# Side-chain changes in a minibinder against a phage protein

The target was a phage protein, possibly a single domain of a longer chain, and the site on it was a largely helical surface. The binder was a 66-residue miniprotein with two helices. All structures and binding outcomes described here were predictions, with no measured affinities behind them.

Target sequence: MLDLTAINANLYQIKMADGETLTLKRPTQALFESIIKIGELSKNSTDSKVMEQVMEIFCRILNRNTSNKSFTLGELQDDYDFTVALMVIGDYMKYYADEITAKVNFQVAQ

Starting binder: MDEAIEYLKEKMEYSEDKLKEVKNEEDLDGEEKKIAVKILEKMVKILVFLFKLAIRFDGRDKKEEE

The site combined hydrophobic target residues, including F32, I35, I36, V50, F82, L86, I89 and M93, with charged ones such as D47, D91 and K94. The binder's first helix lay along target residues T83 to K94, while its second ran from I100 past F32 to D47. Each trial changed the current lead, initially the starting binder, and was compared with it.

## Trial 1: D27G

According to the prediction, D27G made the binder no better or worse at holding the target. Position 27 lay in the loop between the binder's helices, and neither residue made steady contact with the target. The charge was apparently dispensable, and the current lead stayed as it was.

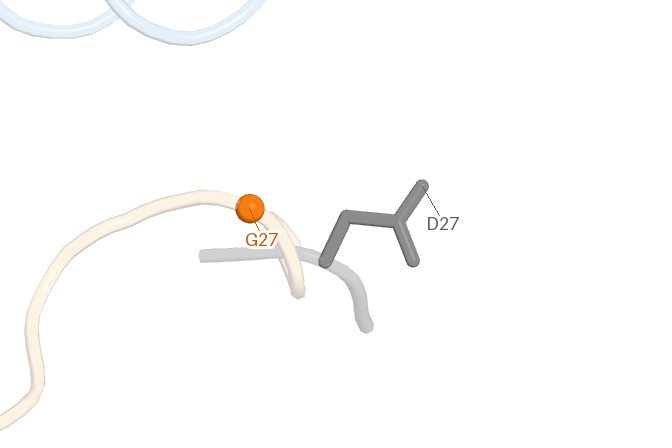
D27G, with no target residue near enough to draw; close-ups show old side chains in gray, new ones in orange and target residues in blue. Throughout, dashed lines are the polar contacts of just the one model drawn; the text goes by what most predictions agree on, which may be fewer bonds.

## Trial 2: L40F, L50Y and L53I

Set against the current lead, L40F, L50Y and L53I gave equivalent predicted binding. All three lay in the second helix. F40 packed against target T101, which leucine had only grazed. Y50 kept the contact with target I89, added I35, G39, V54 and L86, and hydrogen-bonded to the I35 backbone. I53 kept target V50 but exchanged L86 for S42 and F82. The wider contacts brought no net gain, and the changes were dropped.

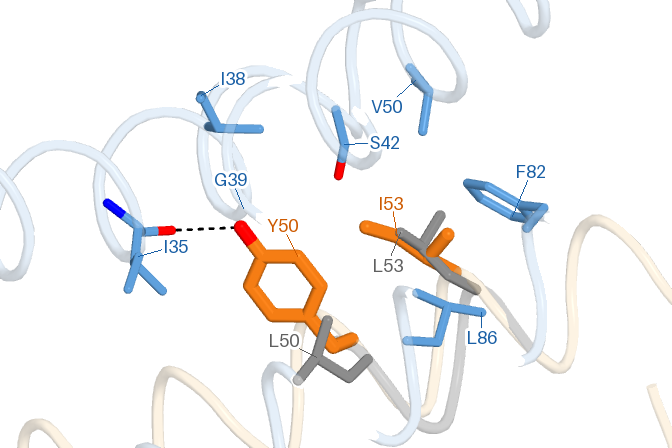
L50Y and L53I among target I35, I38, G39, S42, V50, F82 and L86.

## Trial 3: A4F, V22L and F57L

Relative to the current lead, the variant with A4F, V22L and F57L was predicted to bind worse. It could not be placed reliably on the target, so its contacts were unknown. Previously, A4 in the first helix had rested against target M87, V22 had made no lasting contact, and F57 in the second helix had met target D47, M51 and F82. Crowding at position 4 or loss of the ring at 57 might have been responsible. None of the changes was kept.

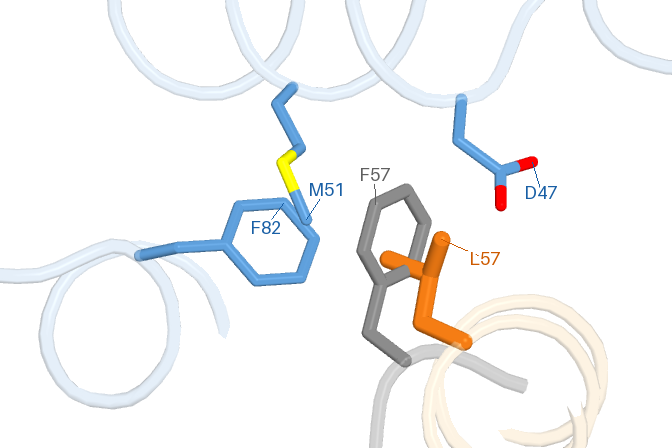
F57L beside target D47, M51 and F82.

## Trial 4: V22A, L47I and L50T

As for V22A, L47I and L50T, the modelled binder ended up binding about as well as before. A22 just reached target V104. In the second helix, isoleucine at 47 traded target G90 for M93 and K94, while T50 kept I89 and picked up G90. Position 50 thus accommodated a smaller, more polar residue, at least in this combination. The current lead remained.

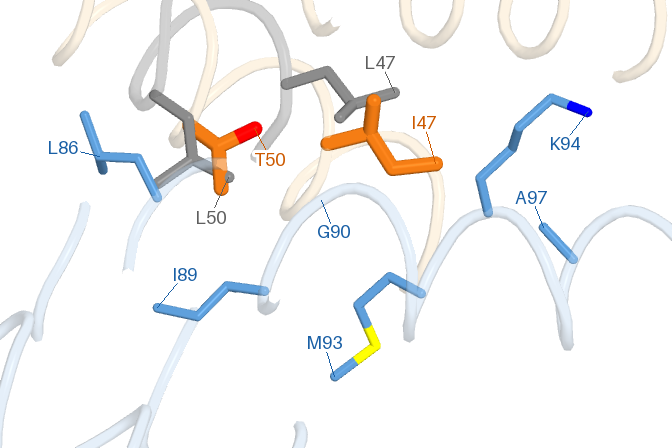
L50T and L47I near target L86, I89, G90, M93 and K94.

## Trial 5: E32S

E32S was predicted to leave the binder's hold on the target about the same. The glutamate, early in the second helix, had only brushed target Q107, and serine made no steady contact. So marginal an interaction probably contributed little. The change was not adopted.

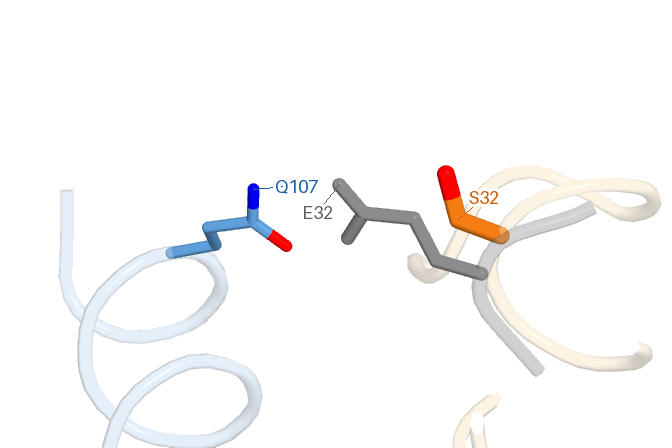
E32S near target Q107.

## Trial 6: Y7A

Compared with the current lead, Y7A was equivalent in computed binding. The first-helix tyrosine had packed against target M87 and D91 and hydrogen-bonded to D91, whereas alanine scarcely reached M87. However, binder K11 now lay against target G90 and D91 and escaped its close approach to the like-charged K94, and binder Y14 gained target D98. These adjustments may have offset the loss. Y7 stayed for the time being.

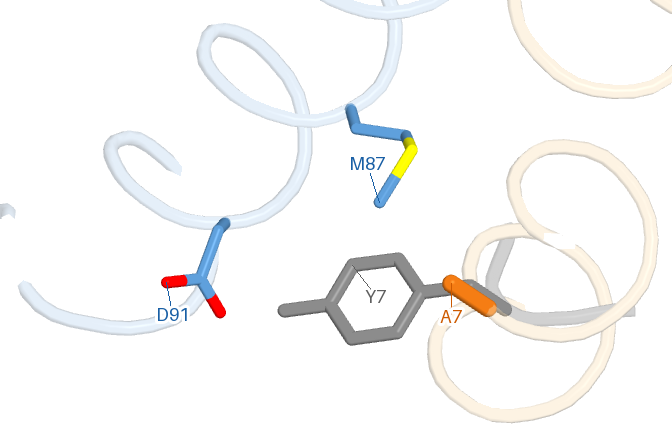
Y7A beside target M87 and D91.

## Trial 7: K18R

Relative to the current lead, K18R was expected to bind better. The lysine, in the first helix, had made only glancing contact with target T101 and N105, while arginine hydrogen-bonded to T101. Its longer side chain and broad guanidinium group probably reached the threonine more readily while preserving the charge. This variant became the current lead.

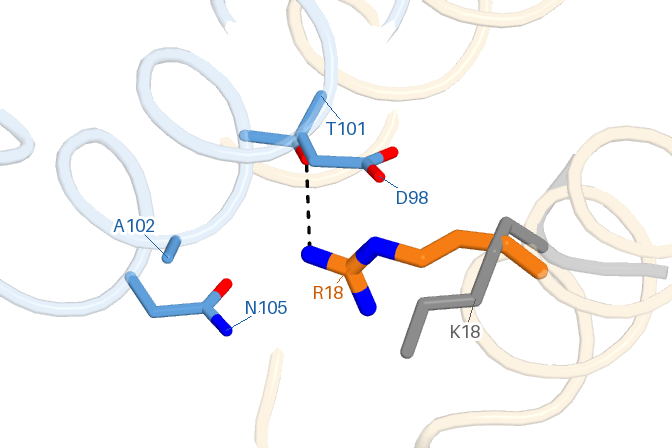
K18R near target D98, T101, A102 and N105.

## Trial 8: I5V, S15V and K42R

With I5V, S15V and K42R, the binder ended up with better predicted binding. Position 5 stayed clear of the target. Further along the first helix, V15 packed against target K94 and A97, where serine had hardly touched K94. In the second helix, R42 kept target I36 but gave up the lysine's contact with F32 and its salt bridge to E33.

Elsewhere, binder Y14 gained a hydrogen bond to target D98, while R18 lost its bond to T101. Valine plausibly suited the nonpolar stem of K94 and the methyl group of A97, but no change could be credited separately. All three were carried forward.

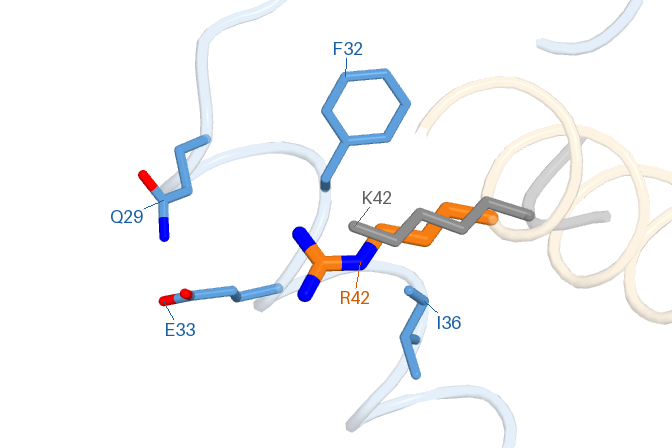
K42R near target Q29, F32, E33 and I36.

## Trial 9: M1L

According to the prediction, M1L made the binder worse at holding the target. At the binder's N-terminus, leucine packed against target T83, which methionine had by then only skimmed. The contacts did not explain the loss, and the change was discarded.

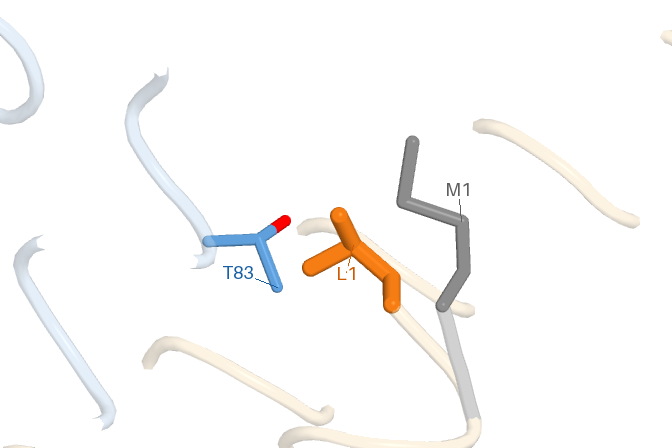
M1L beside target T83.

## Trial 10: Y14K, L40Y and L53F

Against the current lead, Y14K, L40Y and L53F gave far weaker predicted binding. K14 retained target K94 but lost the tyrosine's packing and hydrogen bond with D98. Y40 left target A97 and I100 and hydrogen-bonded to D98 and T101. F53 added target D47, M51 and F82 to the leucine's V50 and L86.

The binder also shifted on the target, separating V15 from target A97 and R18 from target T101. The new rings may have forced this movement, and lysine beside K94 may have been unfavorable, but these effects were inseparable. The current lead was retained.

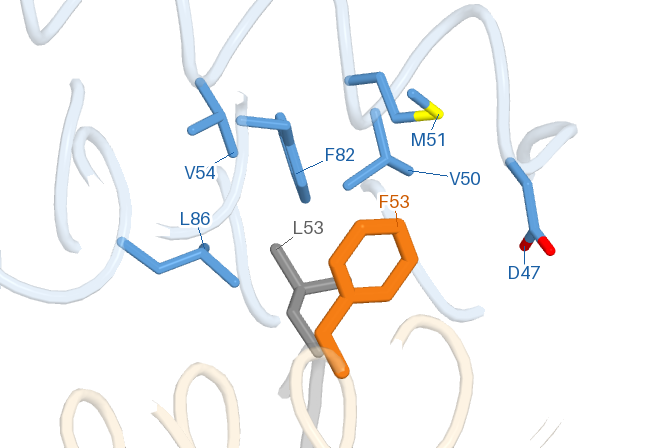
L53F among target D47, V50, M51, V54, F82 and L86.

## Trial 11: F49I

Relative to the current lead, F49I was predicted to bind better. The second-helix phenylalanine had lain against target I35, I38 and G39, while isoleucine met I36 and G39. Binder R42 moved from target I36 to F32. A compact aliphatic group may have fitted this stretch of target helix more closely than a rigid ring. The variant became the current lead.

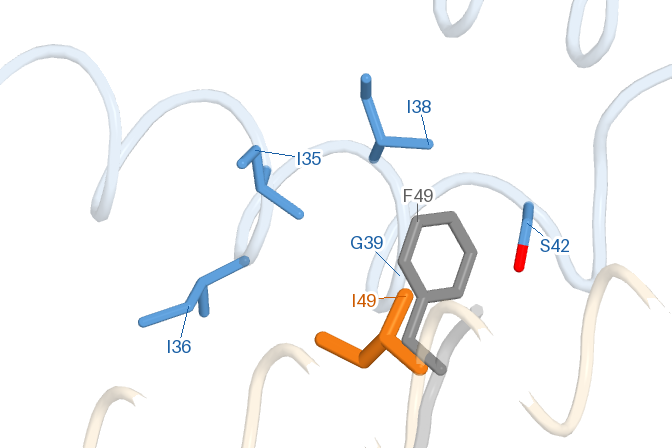
F49I beside target I35, I36, I38, G39 and S42.

## Trial 12: Y7R, L40I and R56I

As for Y7R, L40I and R56I, the binder ended up binding worse in the prediction. R7 lost the tyrosine's bond to target D91 and only grazed M87, although binder K11 again moved against D91. I40 kept target I100 but lost A97. Late in the second helix, R56 had formed a salt bridge with target D47 and hydrogen bonds to the backbone of S42 and S45, none of which isoleucine could supply. Since Y7A had been tolerated, losing R56 seemed the likeliest cause, though it was not tested alone. The changes were rejected.

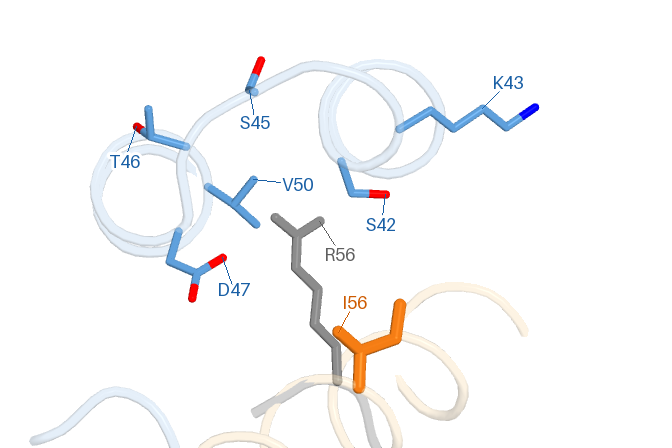
R56I near target S42, K43, S45, T46 and D47.

## Trial 13: L50I

In the prediction, L50I left the binder no better or worse at holding the target. Isoleucine kept target I89 and added L86, while binder L53 lost L86. The contact had essentially passed between neighboring turns of the helix, which may explain the even result. Leucine was retained.

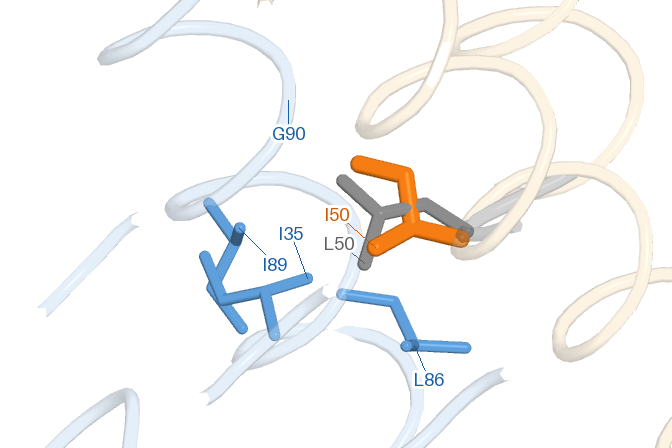
L50I among target I35, L86, I89 and G90.

## Trial 14: I46H

Compared with the current lead, I46H was far weaker in computed binding. The isoleucine, midway along the second helix, had packed against target F32, I35 and M93. Histidine kept F32 and I35, added I36 and hydrogen-bonded to the F32 backbone, but lost M93. Burying a polar ring in this hydrophobic patch probably cost more than the bond repaid. I46 was kept.

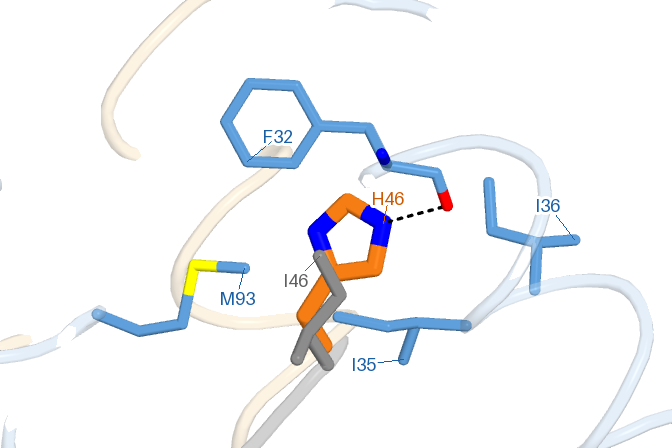
I46H among target F32, I35, I36 and M93.

## Trial 15: R18F, L50K and L53K

Relative to the current lead, the variant with R18F, L50K and L53K was expected to bind far worse. No dependable arrangement on the target emerged. R18 had rested against target T101, L50 against I89, and L53 against V50 and L86. Position 50 had accepted several uncharged residues, so placing lysines on this hydrophobic surface was a plausible cause, although R18F may have contributed. The variant was discarded.

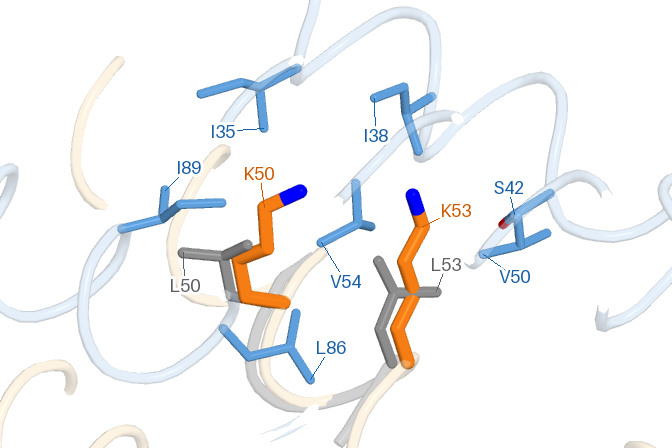
L53K and L50K, laid onto the earlier design's pose, near target I35, V50, V54, L86 and I89.

## Trial 16: M1D, Y7T and E25N

With M1D, Y7T and E25N, the modelled binder ended up binding better. Each change reduced direct contact. D1 only brushed target T83, T7 grazed M87 and lost D91, and N25 in the loop exchanged packing on target V108 for a faint contact with N105. Binder K11 again settled against target G90 and D91, relieving its like-charge approach to K94. That may have helped, but it had also accompanied Y7A and Y7R without a gain, so it could not fully explain the result. All three changes were kept.

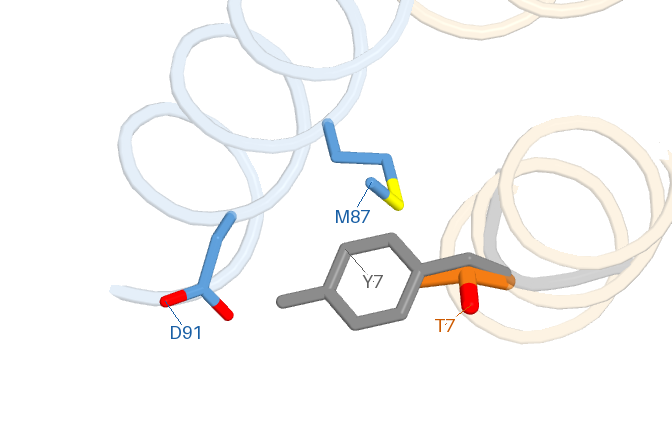
Y7T beside target M87 and D91.

## The resulting design

The best design came from trial 16 and carried M1D, I5V, Y7T, S15V, K18R, E25N, K42R and F49I. It was predicted to bind far better than the starting binder, with a confidently modelled interface.

Final binder: DDEAVETLKEKMEYVEDRLKEVKNNEDLDGEEKKIAVKILERMVKILVILFKLAIRFDGRDKKEEE

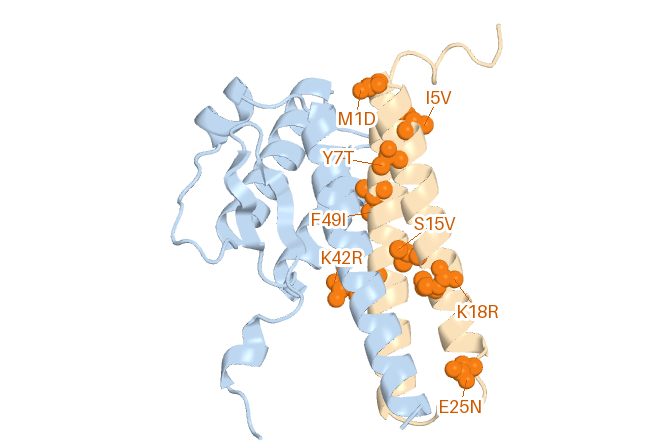
The final complex, with the target in pale blue, the binder in pale orange and side chains differing from the start as orange spheres.

## What the target wanted from a binder

The predictions favored a hydrophobic face on the second helix. Its clearest requirement was a nonpolar residue at 46, where isoleucine met target F32, I35 and M93. Isoleucine was preferred to phenylalanine at 49, and position 50 accepted varied uncharged residues against target I89. The best design also retained binder M43 and L47 along target G90 to I100, L53 against target V50 and L86, and F57 against target M51 and F82.

Around this face, the predictions favored arginine at 18 near target T101. Evidence from combined changes also supported R56 at target D47, Y14 at target D98 and V15 at target K94 and A97. Position 7 did not need its ring, and with threonine there, binder K11 formed a salt bridge with target D91.

The predictions argued against histidine at 46 and leucine at 1 and, less directly, against lysines at 50 and 53 or removal of R56. Extra contacts alone were no guide, since several variants gained packing or hydrogen bonds yet were predicted to bind no better, or far worse.